# Mutating a minibinder against a Burkholderia PAAR domain protein

The target was a PAAR domain-containing protein from the Burkholderia cepacia complex. Nothing was measured: all structures and effects on binding were computed.

Target sequence: MTTFYAVVAGDPLDSGGYVLDGGNGGTIAGDDGTRRRIAFVGQWAWCSTCESVGTIEAAPGAPANGPMRDFAHAGRIQALSNDWVRCRCERAPRIVSRYGRKWKIEAPGCDTGYTDASRGCVIRL

The 66-residue starting binder: GKILFKFKFYLDDGYDLIPKEGEIIASENASNEEIFQAAYERAKLYLKKYKAINVFINQAVEIKRV

Structure prediction before any mutation:
Amino acid sequence: MTTFYAVVAGDPLDSGGYVLDGGNGGTIAGDDGTRRRIAFVGQWAWCSTCESVGTIEAAPGAPANGPMRDFAHAGRIQALSNDWVRCRCERAPRIVSRYGRKWKIEAPGCDTGYTDASRGCVIRL
Amino acid sequence: GKILFKFKFYLDDGYDLIPKEGEIIASENASNEEIFQAAYERAKLYLKKYKAINVFINQAVEIKRV
Repeated sequence: MTTFYAVVAGDPLDSGGYVLDGGNGGTIAGDDGTRRRIAFVGQWAWCSTCESVGTIEAAPGAPANGPMRDFAHAGRIQALSNDWVRCRCERAPRIVSRYGRKWKIEAPGCDTGYTDASRGCVIRL
Repeated sequence: GKILFKFKFYLDDGYDLIPKEGEIIASENASNEEIFQAAYERAKLYLKKYKAINVFINQAVEIKRV
């Protein structure tokens, strides 16, 4: 069982910088009540180390279960804690979930069969 | 044959993400992508009812053959 957290606009990168507001999608409240827009793979983040805008990518080994899918935007998947930002840095920075941690995803991998049906995978018997 | 799936989704009303559940029937030979696409088409019916701007599909679970 591994816990992942939602990524929202404003979440920091471990290299400095933050996830940019993608302009669509609902918001979730942080601990202080501030609502921030939920982020998806394919949206953008600013990296302050290399001073470039990068694209959010799902981390290697990220769960196939649990992320929401946005079929209005080509089926893009919800971004999660530790997802990568493909900027100019040689090592892609990781996103540190800070402001959306009330949204948790408890996931075994999709290909491990039935264990937790709360994820974005089709489960067949 | 046909299979009944229960699916989970979220309504996006521009402010909040509201969890919902629904059901679809799909061919036993449907791919995972076809099942998610069918769930999405079914979930879109809630947009007008709840004045939402989008829906996000979370999962689908086989319940029974029909």

The binder met a surface made largely of loops. Its Y10 and L17 rested against target W103, its Y15 formed backbone hydrogen bonds with target T27, and its D16 made a salt bridge with target R35. Its first helix set F36 and Y40 against target F71. Along its third strand, F56 lay on target F40, M68 and D70, while the backbone bonded to target R69, G120 and I123. This design served as the current lead when the trials began.

## Trial 1: E33→T and Y40→F

Checked in silico, E33→T with Y40→F looked like a large downgrade. On the helix, E33 had formed a salt bridge with target R69, and Y40 had touched target F71. The variant lacked both the carboxylate and the hydroxyl and could not be placed reliably, so the two effects were inseparable.

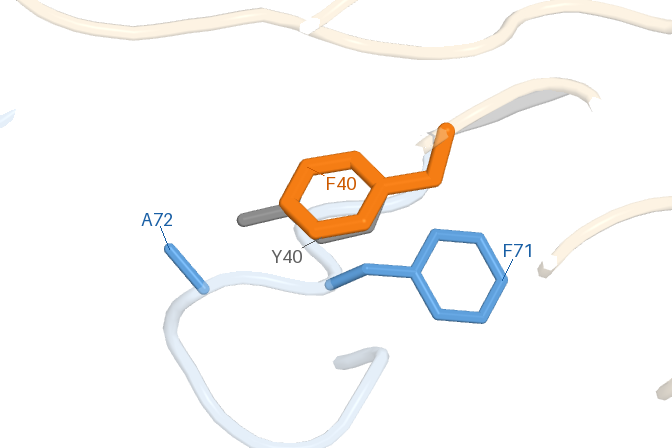
Y40→F overlaid on the earlier pose near target F71 and A72, with the old side chain gray, the new one orange and target residues blue. Here and below, any dashes link polar atoms that lie close in one sampled model; the text counts only contacts that most of the models share.

## Trial 2: L17→A

In the L17→A variant, predicted recognition of the target was far poorer than in the current lead. This second-strand leucine had nestled among target G26, I38 and W103. With alanine no dependable complex emerged, probably because a methyl group was too small to fill that hydrophobic space.

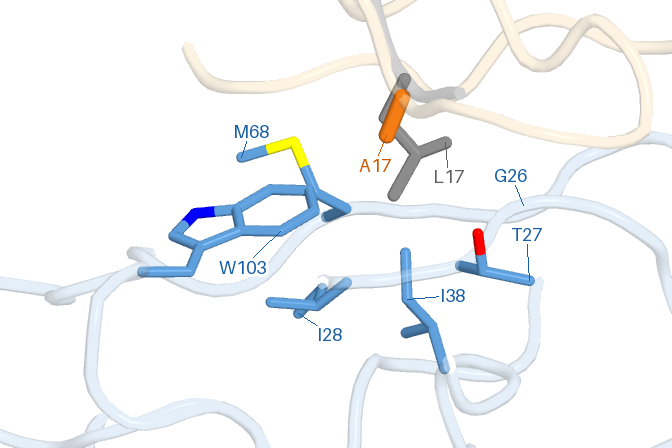
L17→A among target G26, I28, I38, M68 and W103.

## Trial 3: F5→Y and F56→E

The pair F5→Y and F56→E was predicted to underperform the current lead badly. F5, on the first strand, had touched target V122, and F56 had covered target F40, M68 and D70. The variant's position was uncertain. A carboxylate beside nonpolar groups and an aspartate was a plausible cause, though the added hydroxyl may also have mattered.

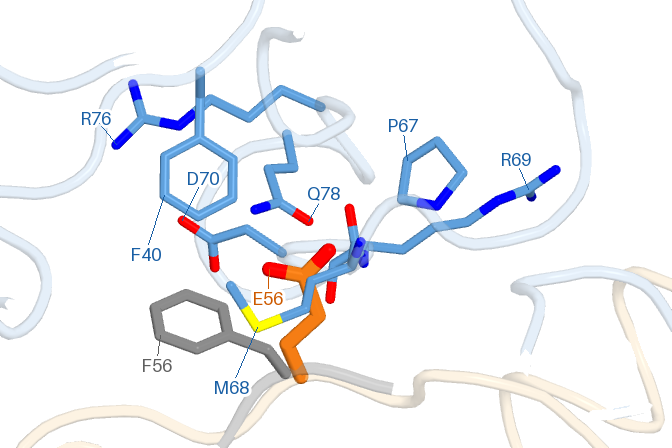
F56→E overlaid on the earlier pose near target F40, M68 and D70.

## Trial 4: G14→R and E62→D

For the binder carrying G14→R and E62→D, modelled association was disfavored relative to the current lead. Loop position 14 made no lasting contact as either residue. On the third strand, the shorter D62 kept the backbone bond to target I123 and the contact with R124 but lost L125. Binder Y15 also left target R35, while binder L17 gained target M68. Neither mutation could be singled out.

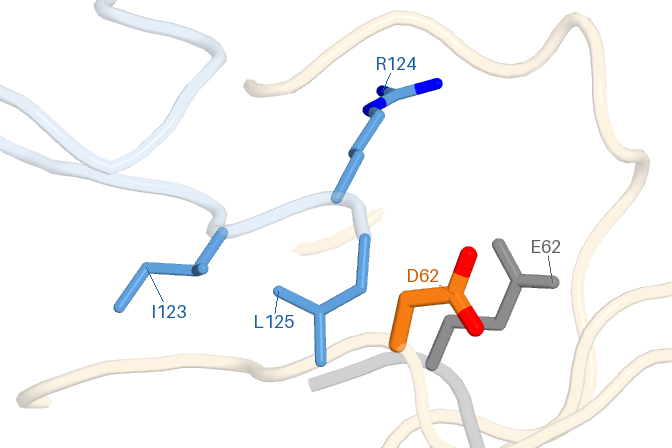
E62→D beside target I123, R124 and L125.

## Trial 5: N32→D

The computed effect of N32→D on binding was strongly unfavorable. N32, on the helix, had touched target V122 and hydrogen-bonded to R124. An aspartate might seem a natural partner for arginine, yet the variant found no convincing placement, and the earlier contacts did not explain why.

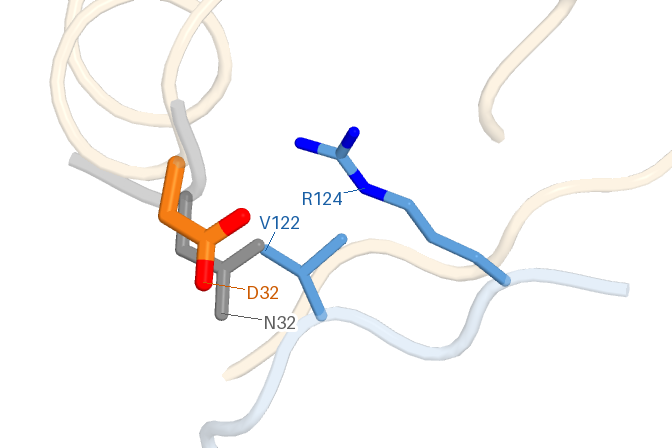
N32→D overlaid on the earlier pose near target V122 and R124.

## Trial 6: F56→M and E62→Q

With F56→M and E62→Q, the binder was expected to bind much less readily. M56 touched the same target residues as phenylalanine had, while Q62 kept its bonds to target I123 and L125 but slipped off R124. The loss of a rigid ring, a negative charge or both may have been responsible.

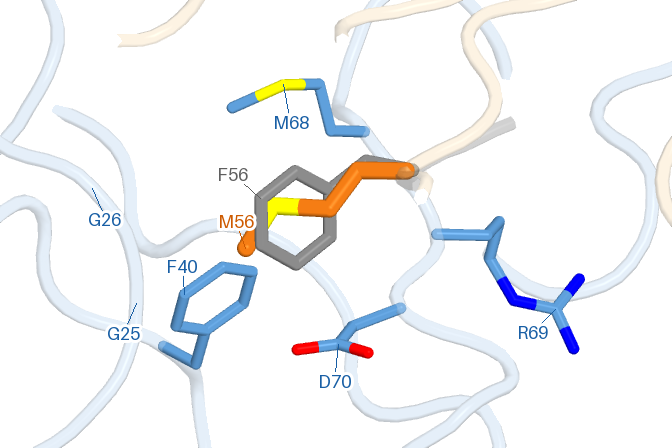
F56→M against target F40, M68 and D70.

## Trial 7: F36→L and Y40→M

In the model, F36→L with Y40→M looked like a severe downgrade. Both helix rings had leaned on target F71, and F36 had also reached G120, C121 and V122. With both replaced by aliphatic chains, no trustworthy arrangement appeared, leaving each mutation's share unknown.

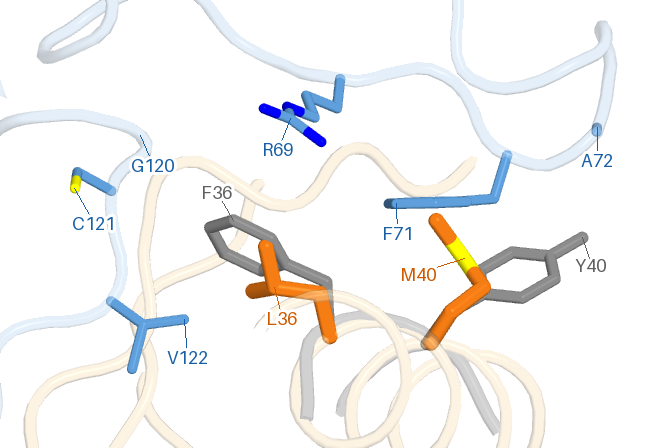
F36→L and Y40→M overlaid on the earlier pose near target F71 and V122.

## Trial 8: F36→L and E62→I

In the variant with F36→L and E62→I, predicted recognition improved over the current lead. L36 kept target F71 and V122 but gave up G120 and C121, and binder Q37 gained contact with F71. I62 retained only target R124, perhaps lying along its nonpolar stem. Fewer contacts at the mutated sites did not readily explain the gain, but leucine was evidently acceptable at 36 here, casting suspicion on Y40→M in the previous trial. Both mutations were carried forward.

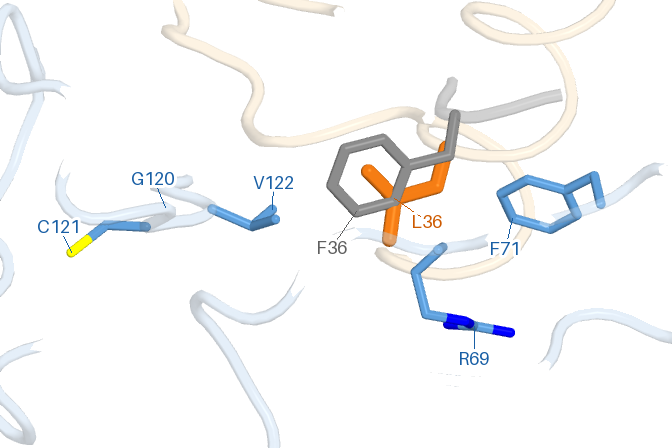
F36→L beside target F71, G120, C121 and V122.

## Trial 9: Y10→A and Y40→F

The combination of Y10→A and Y40→F fell far short of the current lead in the prediction. Y10, on the first strand, had lain against target M68 and W103, and Y40 against target F71. The resulting complex was poorly defined. Alanine offered little nonpolar surface, but Y40→F had already appeared in one large loss, so the cause stayed open.

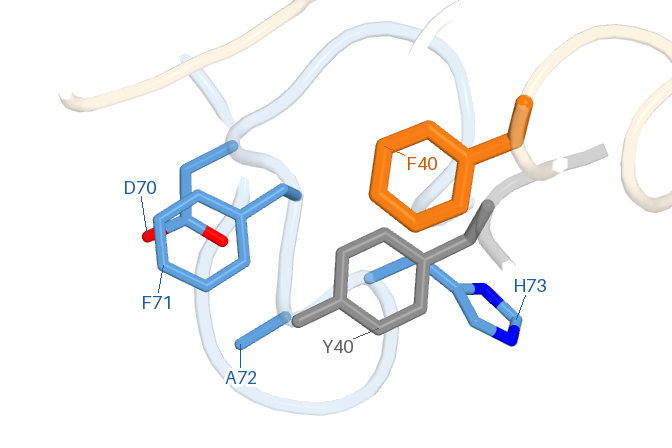
Y40→F near target D70, F71, A72 and H73.

## Trial 10: Y10→V and L36→E

For the binder carrying Y10→V and L36→E, computed association was favored over the current lead. Valine still reached target M68 and W103, whereas E36 left target V122 and only grazed F71. Binder L17 gained target I28, binder P19 gained target W103, and binder F56 gained target R69. The salt bridge from binder E33 disappeared, as did the contact of binder I62 with target R124. Smaller valine may have let its neighbors settle closer, although neither mutation was tested alone. Both were kept.

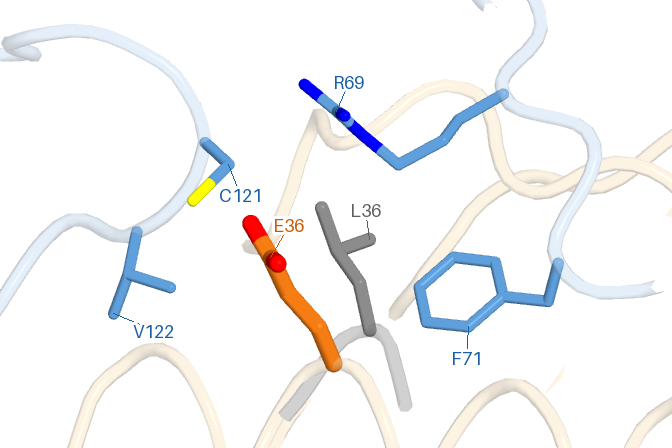
L36→E near target R69, F71 and V122.

## Trial 11: Q37→M and F56→K

The predicted effect of Q37→M with F56→K was heavily unfavorable. Q37, on the helix, had only brushed target F71, while F56 had spanned target F40, M68, R69 and D70. No reliable complex formed in the model. Removing the ring and placing a positive charge near target R69 seemed the likelier cause.

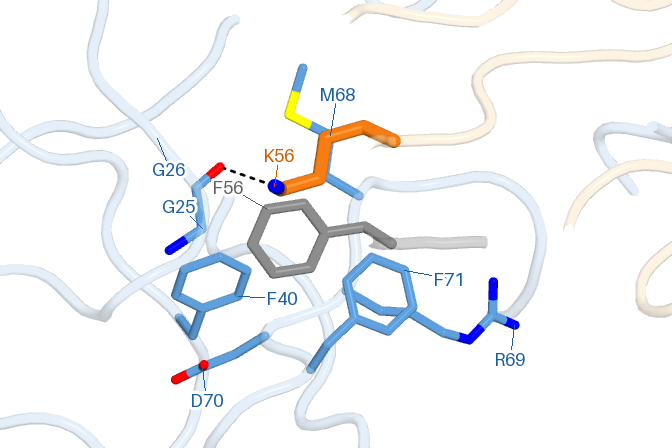
F56→K near target F40, M68, R69 and D70.

## Trial 12: Q59→Y

With Q59→Y, the binder was predicted to bind more readily. This third-strand glutamine had skimmed target N65, G120 and C121. Tyrosine settled against target N65 and P108, and binder N58 gained target G66. Aromatic faces often stack well on proline, which plausibly accounted for the gain. The variant became the current lead.

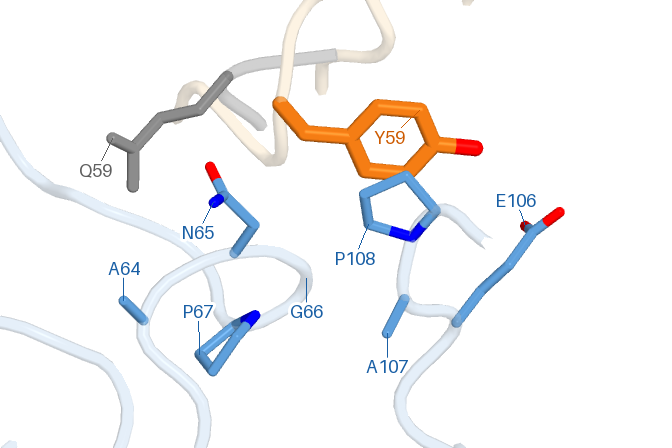
Q59→Y beside target N65, G66 and P108.

## Trial 13: Y15→E and P19→T

Modelled together, Y15→E and P19→T looked like a major downgrade. The binder shifted: loop residue 15 exchanged target T27 and R35 for a backbone bond to K102, and second-strand residue 19 lost target W103. Binder V10 left target M68, and binder D12 left target G25 and G26. New salt bridges, from binder D12 to target R35 and from binder D16 to target K102, apparently did not compensate.

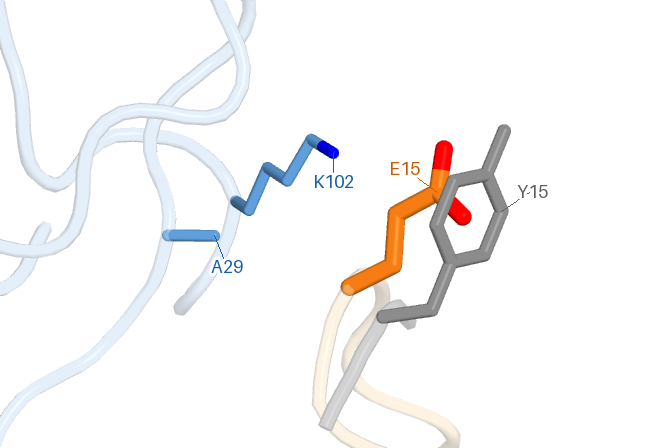
Y15→E near target A29 and K102, with the old binder overlaid on the new pose.

## Trial 14: K8→M

In the K8→M variant, predicted recognition was about equal to that of the current lead. Neither side chain at this first-strand position made a persistent contact, consistent with a site outside the interface. K8 was retained.

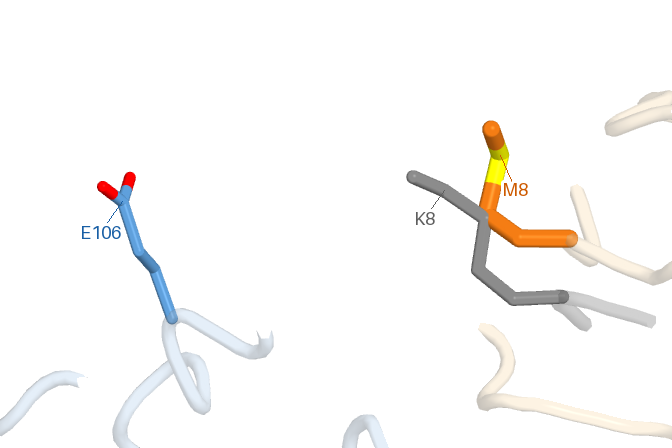
K8→M with target E106.

## Trial 15: Y40→F

On its own, Y40→F was computed to underperform the current lead by a wide margin. Phenylalanine still lay on target F71, so the contacts did not explain the loss. The hydroxyl seemed to matter, though no target partner for it was identified. This mutation may therefore also have contributed to the losses in trials 1 and 9.

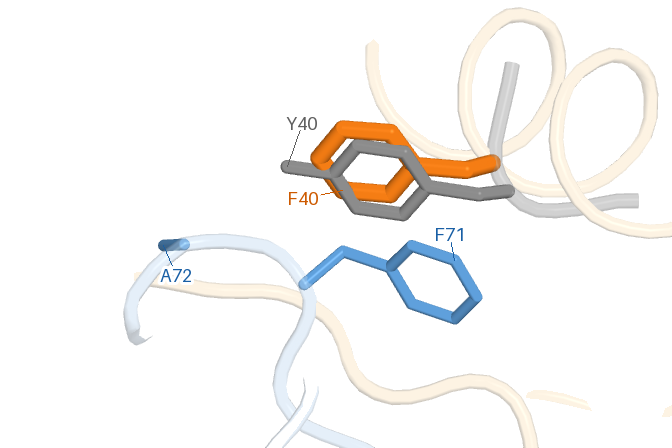
Y40→F beside target F71 and A72.

## Trial 16: Q37→E and I57→K

For the binder carrying Q37→E and I57→K, predicted association was strongly disfavored. Q37 had been marginal to target F71, while I57 had pressed against that ring and bonded through its backbone to target R69. The variant could not be positioned with confidence. Lysine probably suited this nonpolar spot poorly, though glutamate may have contributed.

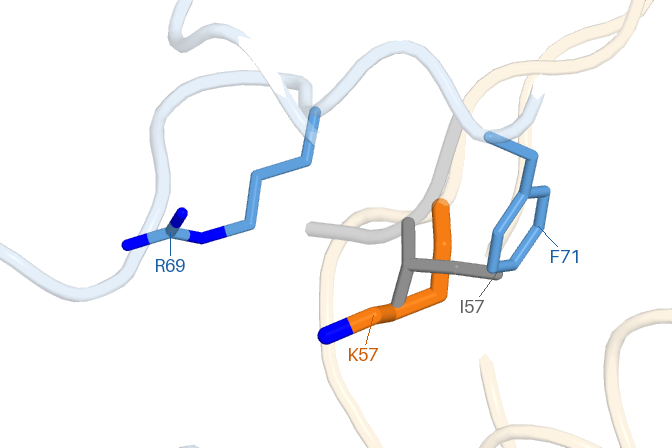
I57→K near target R69 and F71.

## Trial 17: F5→M

The modelled effect of F5→M was sharply unfavorable. By this stage F5 had no regular contact with the target, yet its replacement left the complex unresolved. The ring may have been supporting the binder's own fold.

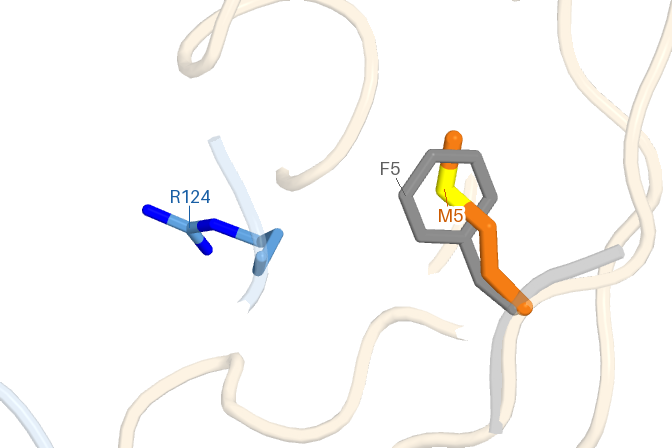
F5→M overlaid on the earlier pose, with target R124.

## Trial 18: N32→E and Y59→E

With N32→E and Y59→E, the binder was expected to bind less readily. Position 32 lightly touched target R124 both before and after. E59 kept target N65 but lost P108, fitting the idea that the ring's contact with proline helped, although a cost from E32 could not be excluded.

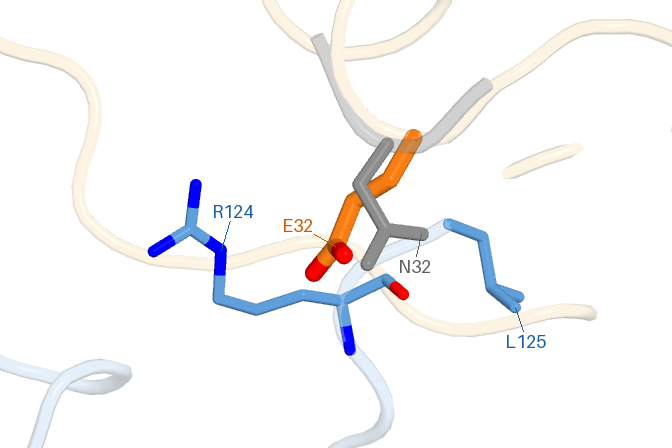
N32→E near target R124 and L125.

## Trial 19: F56→L

Checked computationally, F56→L looked like a steep downgrade. Phenylalanine had covered target F40, M68, R69 and D70, whereas leucine yielded no credible placement. Hydrophobicity alone seemed insufficient: together with the methionine, glutamate and lysine variants, this suggested a need for a broad, flat ring.

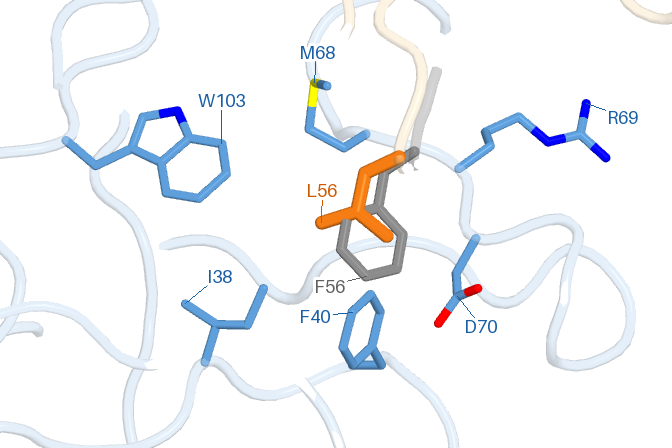
F56→L near target F40, M68, R69 and D70.

## The final design

The best design came from trial 12. It carried Y10→V, F36→E (by way of leucine), Q59→Y and E62→I, and was predicted to bind far better than the start, through a confidently modelled interface.

Final sequence: GKILFKFKFVLDDGYDLIPKEGEIIASENASNEEIEQAAYERAKLYLKKYKAINVFINYAVIIKRV

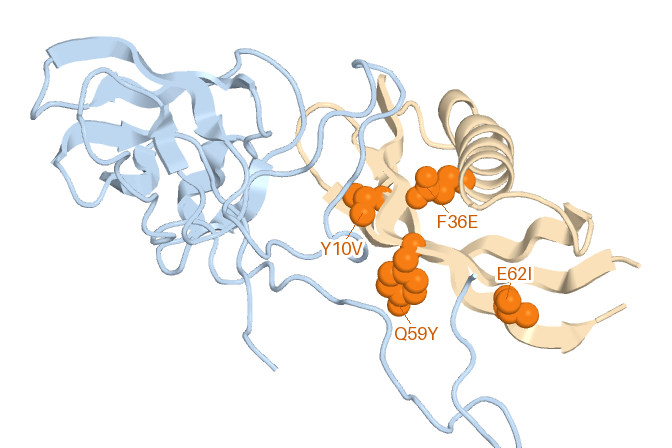
The whole final complex, with the target pale blue, the binder pale orange and side chains that differ from the start as orange spheres.

## What the target wanted from a binder

The predictions favored nonpolar coverage around target M68 and W103, with a substantial side chain such as leucine at binder position 17, flanked by V10 and P19. They favored phenylalanine at binder position 56, over target F40 and M68 through D70, and tyrosine at 59, against target N65 and P108. At target F71, the preferred binder residues were Y40, complete with its hydroxyl, and probably the nonpolar I57. Binder position 36 needed no ring, and position 62 accepted isoleucine.

Polar contacts framed these patches. Binder D12, Y15 and D16 engaged target G26, T27 and R35, while binder N54, I57 and N58 hydrogen-bonded to target D70, R69 and G66.

The predictions argued against shrinking binder L17, removing the ring at 56 or the hydroxyl at 40, and replacing F5 even when it lay off the interface. Acidic replacements for binder N32 and charges at 56 or 57 appeared only in poorer designs, and salt bridges gained with a shifted pose did not make up for the contacts lost.